# Changing an antibody Fv against a RelE/ParE family toxin

Target, a type II toxin-antitoxin system RelE/ParE family toxin from Gemmatimonadota: MRGKRIELEFIYTPLFERSIKGLLDDEAMRLVERLLLEAPETGNVVAGTGGVRKIRVGLPGRGKRGGGRVIYFYVAVRSRIYFLLGYAKNRAVDLTPLEKRVLRTLASQLQREE

Starting Fv, with heavy and light chains each numbered sequentially: VH: EVQLVESGGGLVQPGKSLKLSCEASGFKFSGYKMHWVRQAPGRGLESVAYISLSSSKTKYADAVKGRFTVSRDNAKNLLFLQMNILKSEDTAMYYCARGFFPLDYWGQGTMVTVSS VL: DIQMTQSPSSLPASLGDRVTINCQASQDVEGLLNWYQQKPGKAPKLLIYYVEVLEDGVPSRFSGSGSGRDSSFTISSLESEDIGSYYCQQSREFLGTFGPGTKLEIK

A model of the two together, with the target as the first chain:
Amino acid sequence: MRGKRIELEFIYTPLFERSIKGLLDDEAMRLVERLLLEAPETGNVVAGTGGVRKIRVGLPGRGKRGGGRVIYFYVAVRSRIYFLLGYAKNRAVDLTPLEKRVLRTLASQLQREE
Amino acid sequence: EVQLVESGGGLVQPGKSLKLSCEASGFKFSGYKMHWVRQAPGRGLESVAYISLSSSKTKYADAVKGRFTVSRDNAKNLLFLQMNILKSEDTAMYYCARGFFPLDYWGQGTMVTVSS
Amino acid sequence: DIQMTQSPSSLPASLGDRVTINCQASQDVEGLLNWYQQKPGKAPKLLIYYVEVLEDGVPSRFSGSGSGRDSSFTISSLESEDIGSYYCQQSREFLGTFGPGTKLEIK
Repeated sequence: MRGKRIELEFIYTPLFERSIKGLLDDEAMRLVERLLLEAPETGNVVAGTGGVRKIRVGLPGRGKRGGGRVIYFYVAVRSRIYFLLGYAKNRAVDLTPLEKRVLRTLASQLQREE
Repeated sequence: EVQLVESGGGLVQPGKSLKLSCEASGFKFSGYKMHWVRQAPGRGLESVAYISLSSSKTKYADAVKGRFTVSRDNAKNLLFLQMNILKSEDTAMYYCARGFFPLDYWGQGTMVTVSS
Repeated sequence: DIQMTQSPSSLPASLGDRVTINCQASQDVEGLLNWYQQKPGKAPKLLIYYVEVLEDGVPSRFSGSGSGRDSSFTISSLESEDIGSYYCQQSREFLGTFGPGTKLEIK
């Protein structure tokens, strides 16, 4: 199989934009976009969400230990990535059952909207 | 600054048509699902129409299905509602709202009155 | 099609009161339940989305909870600026549906 960089459309959802205020700036997101352009499936699938993925991102001026998390959904048929949620690494609780349920439903809707 | 501005409301007779417009500015219009929501005088909120990012999917309330058509022009940041065969029950304030599931910004509305 | 109900339809309350509004759906809303405030003569404003998440700029005296078909909205200490109508809305479907509203009034 020949290696190929695919063209991707990045959709910043309102949920994502609210969740990253004061956490991830434009520079951080450019780095995330660059990584996903090279390998859109690089993030691990979050169990129970129907294919939503998590990727780690470094915060400006900090190493990976001070970084954030970006939750996204990749629709391969449309070459599209939806950014759904972002949060800081130091969050005491990972994704809650409610958050996973919401993400699962959002992913299903995004898949069916195609 | 986010803005949604509805226009095209007015007084019309039953059976006639009216086209509402909503002009968006201050955000990436093509990144938002768009909605029309109406409110009859003294009444609650009622969803009317939904349109996806690229117009590939539309949905309508049963009360308007077959009579109303939602469309959008992402290049011009415009949302439309074509309302045909208007009835007195369609009298309401019509709001344009943006959302990705929650409706996080609403226009001020445009009033439609259907009366003989 | 998911139908929504709210109770009470009208709620007179005193400043400083704890106020609770209930919302019930005909089907599980899977956490996609939102709350809006509408002041007289104004467009609705999003307060809470996904059951419990406060919209940016919304005071912490507002809160939401619920699961399955049942959700509630609470104001911990009523202020005069909180007067208006409150609507729940499910957004599990592409065309979300609203509850009938609750009119909150000062006694």

The site centred on two helical stretches of the target, one carrying P14, L15 and R18, the other running from L98 to E113, with strand residues I11, R80 and Y82 nearby. All structures and binding effects here came from computation rather than measurement.

## Round 1: heavy Y32H + heavy F100W + light F94L

Heavy Y32 rested on target P14, heavy F100 on target T13, P14 and L110, and light F94 on target Q109, R112 and E113. Checked in silico, the variant looked like a downgrade.

Heavy H32 kept P14, and heavy W100 additionally reached target I11, Y82 and L106. Light L94 retained only Q109, however, and light Y49 and S91 lost contacts. The bulkier tryptophan may have gained its reach at the light chain's expense.

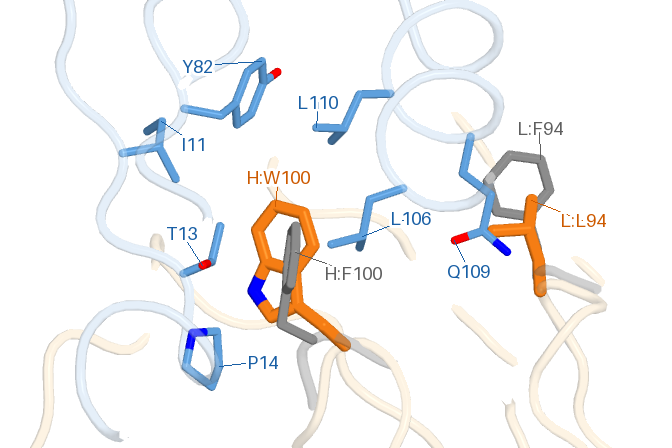
Heavy F100W and light F94L near target P14, Y82, Q109 and L110, with old side chains gray, new ones orange and target residues blue. Dashes in these pictures mark polar contacts in a single prediction; the text goes by what most predictions agree on, which may be fewer bonds.

## Round 2: light S91H + light E93N + light F94E

Light S91 hydrogen-bonded through its backbone to target Q109, light E93 grazed Q109, and light F94 covered target Q109, R112 and E113. Introduced into the starting design, these changes produced a predicted loss in binding.

The backbone bond survived. Light E94 formed a salt bridge with target R112 but sat beside the like-charged E113, probably a poor trade for aromatic packing.

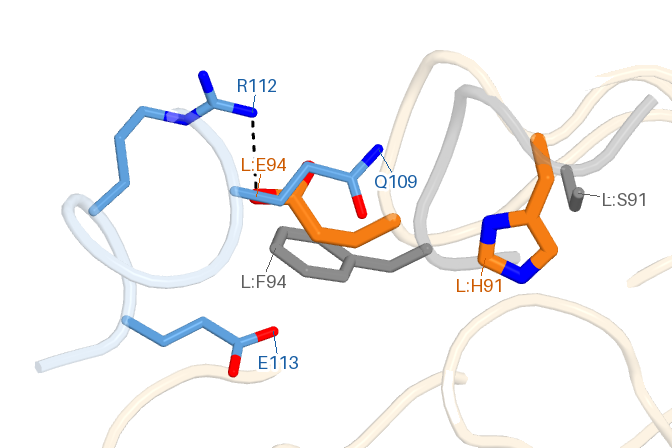
Light F94E and S91H with target Q109, R112 and E113.

## Round 3: heavy F101M + light E30W + light Y49Q

Heavy F101 lay against target L106, light E30 against target R101, and light Y49 against target L15 and R18. The predicted change in binding was a large decrease.

The variant could not be placed reliably on the target. Removing aromatic rings from both helical stretches was a plausible but untested cause.

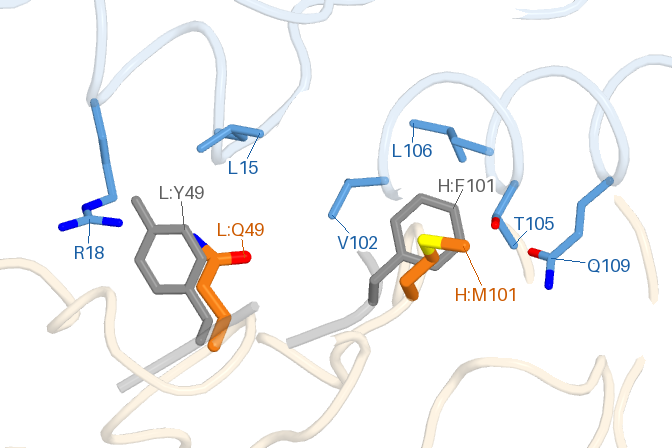
Heavy F101M and light Y49Q with target L15, R18 and L106.

## Round 4: heavy K33D + heavy S52P

Heavy K33 formed a salt bridge with target E113, which heavy S52 also touched. Modelled against the target, the variant showed a large loss in affinity.

No trustworthy complex emerged. Aspartate would have faced E113 with the same charge, and proline may have distorted CDR-H2.

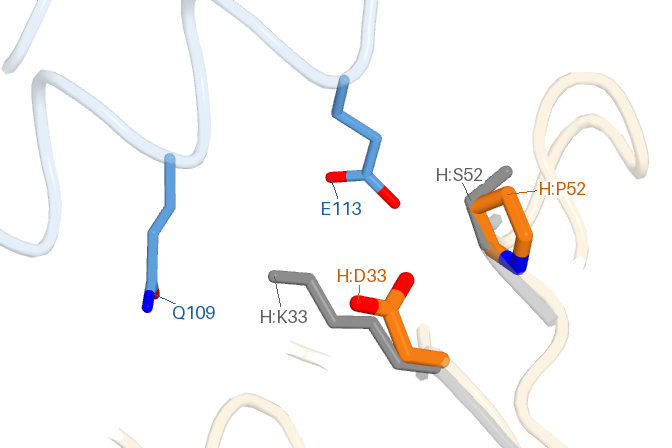
Heavy K33D and S52P, laid onto the earlier design's pose, with target Q109 and E113.

## Round 5: light E52D + light E55D

Light E52 leaned on target L98, and light E55 paired with target R18. The variant was predicted to engage the target less strongly than the starting design did.

Both aspartates only brushed their partners, and heavy D104 also lost its salt bridge to R18. The charges were unchanged, so shorter reach was the likely problem.

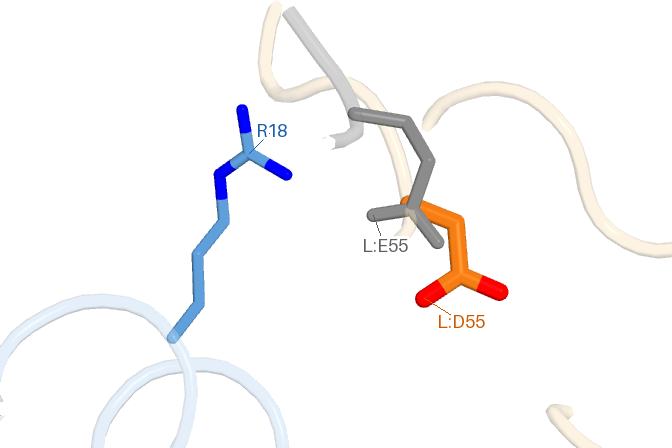
Light E55D with target R18.

## Round 6: heavy G31H + heavy S56R + light V53I

Heavy G31 skimmed target I11, heavy S56 hydrogen-bonded to the backbone of target E113, and light V53 had no steady partner. In silico, the changes were expected to raise affinity, and this became the best design so far.

Heavy H31 packed on I11 and hydrogen-bonded to target E9. Heavy R56 lay against target R78 despite their shared charge, while light I53 grazed target L15 and R18. Extending the interface onto the strand may have helped, though no change was tested alone.

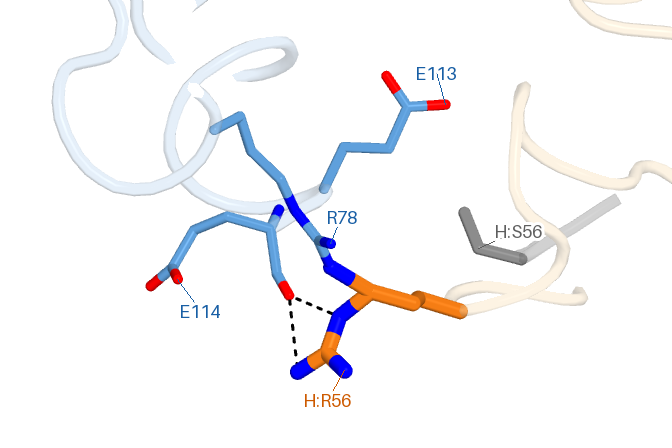
Heavy S56R with target R78, E113 and E114.

## Round 7: heavy F100Y + light D28L

Heavy F100 now sat among target I11, T13, P14, Y82 and L110, while light D28 had no lasting contact. Checked in silico, the pair looked like a wash and was not kept.

Heavy Y100 touched the same residues, and light L28 stayed clear of the target. The added hydroxyl seemed to fit without offering anything.

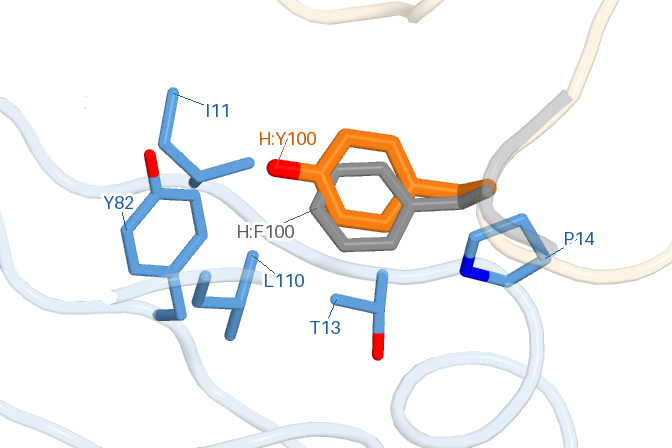
Heavy F100Y with target I11, T13, P14, Y82 and L110.

## Round 8: heavy K33F + heavy S54D + heavy T58S + light F94L

Heavy K33 paired with target E113, heavy S54 grazed target R78 and R80, heavy T58 had no steady partner, and light F94 touched target Q109 and R112. Introduced into the best design so far, the changes produced no net change in predicted binding and were set aside.

Heavy F33 packed on target L110 and E113, heavy D54 formed a salt bridge with R80 but approached the acidic target E114, and light L94 shifted to E113. Gains and losses may have cancelled.

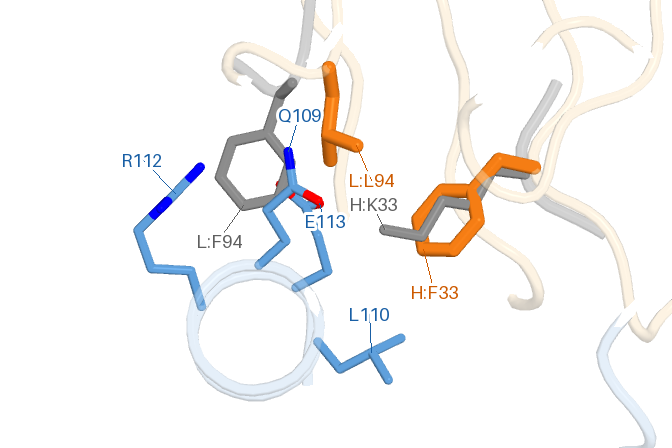
Light F94L and heavy K33F with target Q109, L110, R112 and E113.

## Round 9: heavy D104E + light D28E + light L32F + light Y50F

Heavy D104 grazed target P14, and light D28 had no steady partner. Light L32 touched target T105, and light Y50 spanned target L15, V102 and L106. The computed effect on binding was a large decrease.

Heavy E104 packed on P14 and light F32 reached L106, but light F50 lost L106 and light Y49 lost L15. The new ring may have crowded the tyrosine positions, though these shifts hardly explained so large a drop.

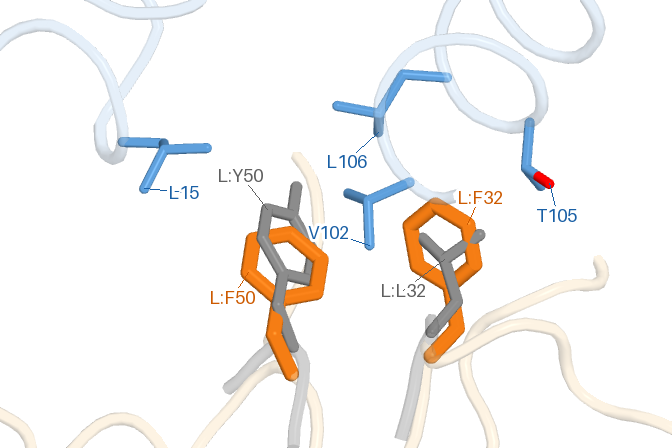
Light Y50F and L32F with target L15, V102, T105 and L106.

## Round 10: light E30D + light G31E + light E93D

Light E30 formed a salt bridge with target R104, light G31 skimmed target L98 and V102, and light E93 grazed target Q109. Modelled against the target, the variant lost affinity.

Light E31 gained a salt bridge with target R101, but the shorter light D30 gave up R104. Across the interface, heavy H31 lost its bond to target E9 and heavy F100 left target I11, suggesting that the whole Fv had shifted.

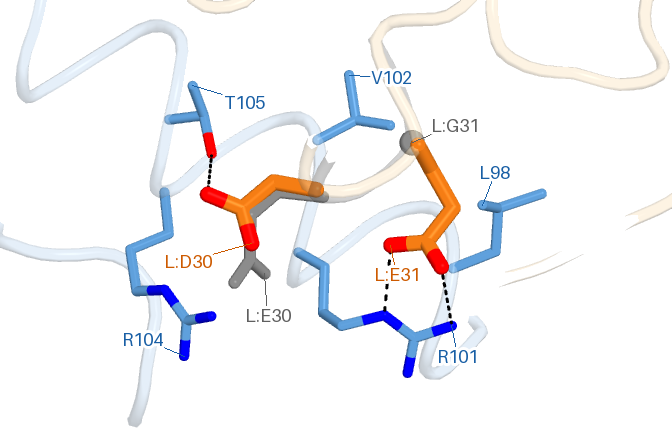
Light E30D and G31E with target L98, R101, R104 and T105.

## Round 11: light E30L + light Y50R + light E52R + light L54M

Light E30 paired with target R104, light Y50 covered target L15, V102 and L106, light E52 touched target L98, and light L54 made a backbone hydrogen bond to target R18. The variant was predicted to engage less strongly than the best design so far.

Light L30 and R50 made only glancing contacts, and light R52 and M54 made no steady ones. Arginines probably suited this hydrophobic patch poorly, especially with basic target residues around it.

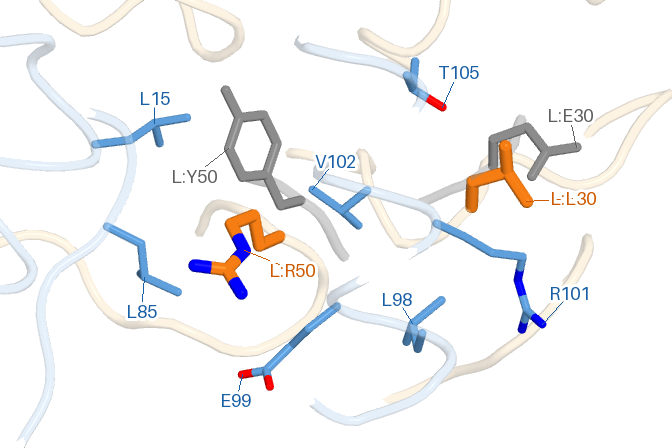
Light Y50R and E30L with target L15, L98, R101, V102 and T105.

## Round 12: heavy S54E + heavy P102H

Heavy S54 lay at the fringe of target R78 and R80, and heavy P102 had no steady contact. In silico, the pair was expected to raise affinity, and it was carried forward.

Heavy E54 formed a salt bridge with R80, although near the acidic target E9, and heavy H102 packed on target P14. Either could have helped, since a similar bridge in round 8 came with no net gain.

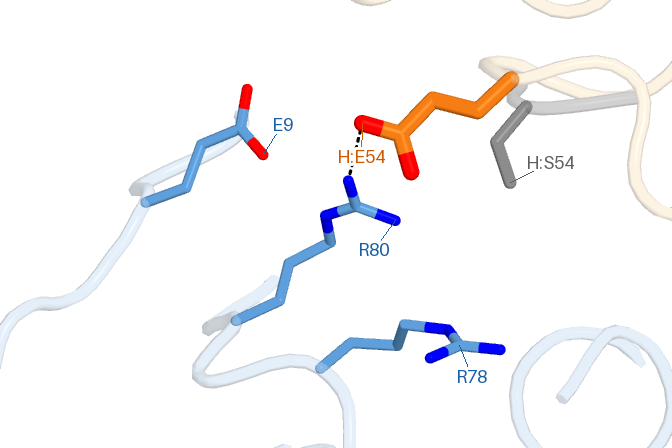
Heavy S54E with target E9, R78 and R80.

## Round 13: heavy Y32F + heavy K33F + heavy G99A + heavy L103F

Heavy Y32 only brushed target P14, heavy K33 still paired with target E113, and heavy G99 and L103 had no steady partners. Checked in silico, the variant looked like an upgrade and became the best design so far.

Heavy F32 settled on P14, and heavy F33 packed on target L110 and E113, while a few contacts elsewhere lapsed. Heavy A99 and F103 stayed off the target but may have shaped CDR-H3. K33F had also appeared in the neutral round 8, so it could not take the credit alone.

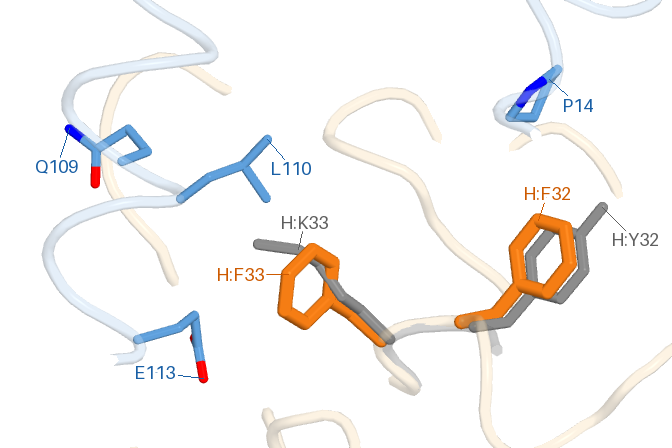
Heavy K33F and Y32F with target P14, Q109, L110 and E113.

## Round 14: heavy H31N + heavy F33W + heavy R56D + heavy A99G

Heavy H31 engaged target E9 and I11, heavy F33 target L110 and E113, and heavy R56 target R78, while heavy A99 had no steady contact. Introduced into the best design so far, the changes produced a large predicted loss in binding.

The variant's placement was too uncertain to read contacts from. Tryptophan may have been too large for the space beside L110.

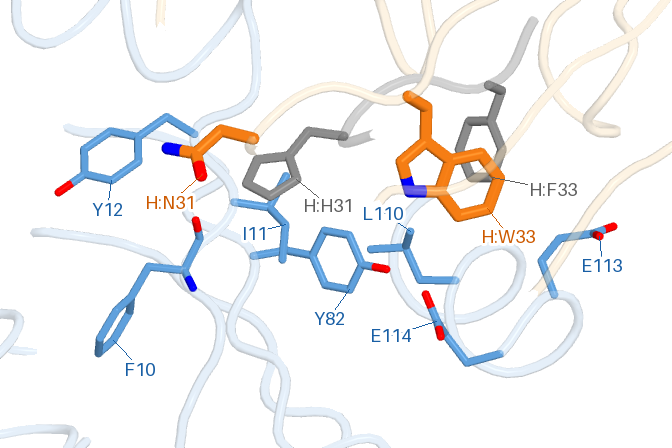
Heavy H31N and F33W with target I11, Y82, L110 and E113.

## Round 15: heavy S52K + light Y49V + light Y50L + light E55Y

Heavy S52 grazed target E113, and light E55 grazed target R18. Light Y49 packed on target L15 and hydrogen-bonded to R18, while light Y50 covered target L15, V102 and L106. Predicted binding showed a large decrease.

Heavy K52 bonded to the backbone of target Q109, and light Y55 packed on R18. Light V49 scarcely reached R18, however, and light L50 kept only L15. The smaller side chains probably left the hydrophobic patch poorly covered.

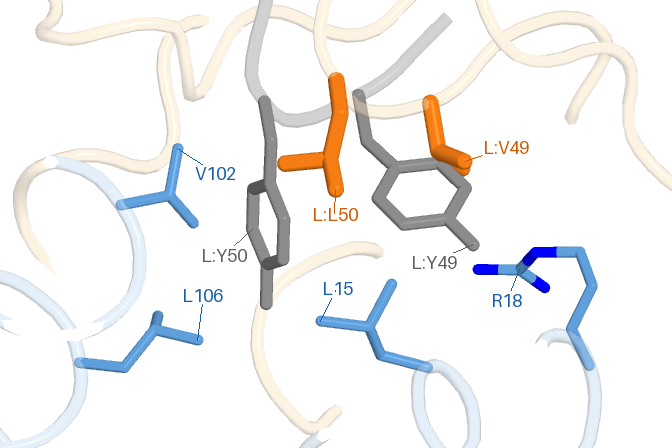
Light Y50L and Y49V with target L15, R18, V102 and L106.

## Round 16: heavy H31N + heavy R56S + heavy F101Y

Heavy H31 hydrogen-bonded to target E9 and touched target I11, heavy R56 lay on target R78, and heavy F101 covered target L106, Q109 and L110. Modelled against the target, the variant lost affinity.

Heavy Y101 kept the same partners, but heavy N31 lost E9 and heavy S56 left R78. Undoing contacts gained in round 6 was the likely cost, although the added hydroxyl could not be ruled out.

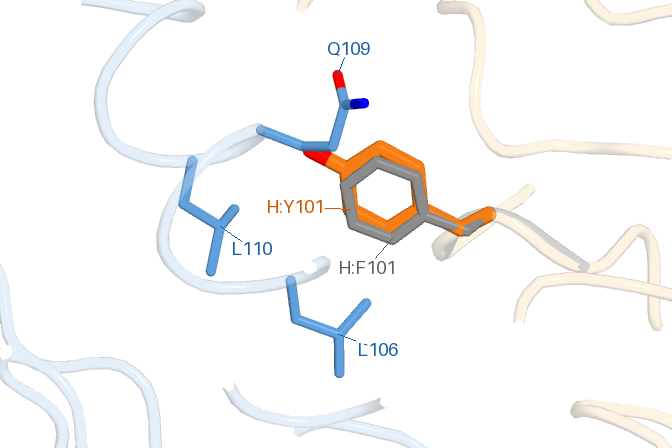
Heavy F101Y with target L106, Q109 and L110.

## The resulting design

The best design overall came from round 13 and carried heavy G31H + Y32F + K33F + S54E + S56R + G99A + P102H + L103F, together with light V53I. It was predicted to bind far better than the start, with a confidently modelled interface.

Final sequence: VH: EVQLVESGGGLVQPGKSLKLSCEASGFKFSHFFMHWVRQAPGRGLESVAYISLESRKTKYADAVKGRFTVSRDNAKNLLFLQMNILKSEDTAMYYCARAFFHFDYWGQGTMVTVSS VL: DIQMTQSPSSLPASLGDRVTINCQASQDVEGLLNWYQQKPGKAPKLLIYYVEILEDGVPSRFSGSGSGRDSSFTISSLESEDIGSYYCQQSREFLGTFGPGTKLEIK

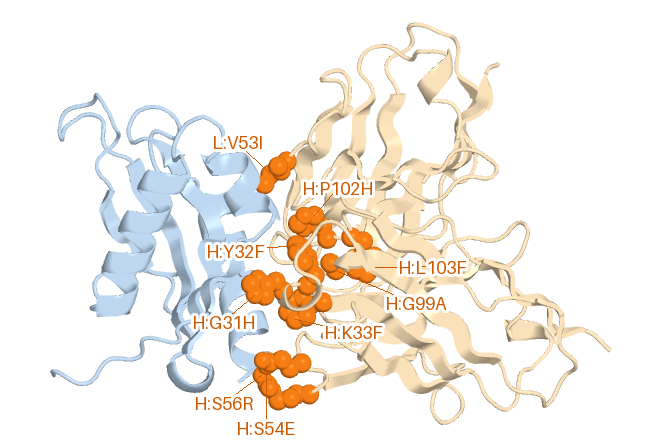
The final complex, with the target pale blue, the binder pale orange and side chains that differ from the start as orange spheres.

## What the target wanted from a binder

The predictions favored aromatic cover on the target's hydrophobic surface. Heavy F100 and F101 lay over target P14, Y82, L106 and L110, flanked by heavy F32, F33 and H102. Light Y49 and Y50 covered target L15, V102 and L106, and every variant replacing either tyrosine fared worse, though always alongside other changes.

At the rim, the predictions favored polar side chains with enough reach: heavy H31 to target E9, heavy E54 to target R80, and heavy R56 against target R78. Heavy Y50 hydrogen-bonded to target E113, and light D56 paired with target R18 and K21.

They disfavored variants with shortened light-chain glutamates, acids beside target E113, arginines over the hydrophobic patch, or tryptophan at heavy 33 or 100. A new salt bridge or a wider footprint did not by itself ensure better predicted binding.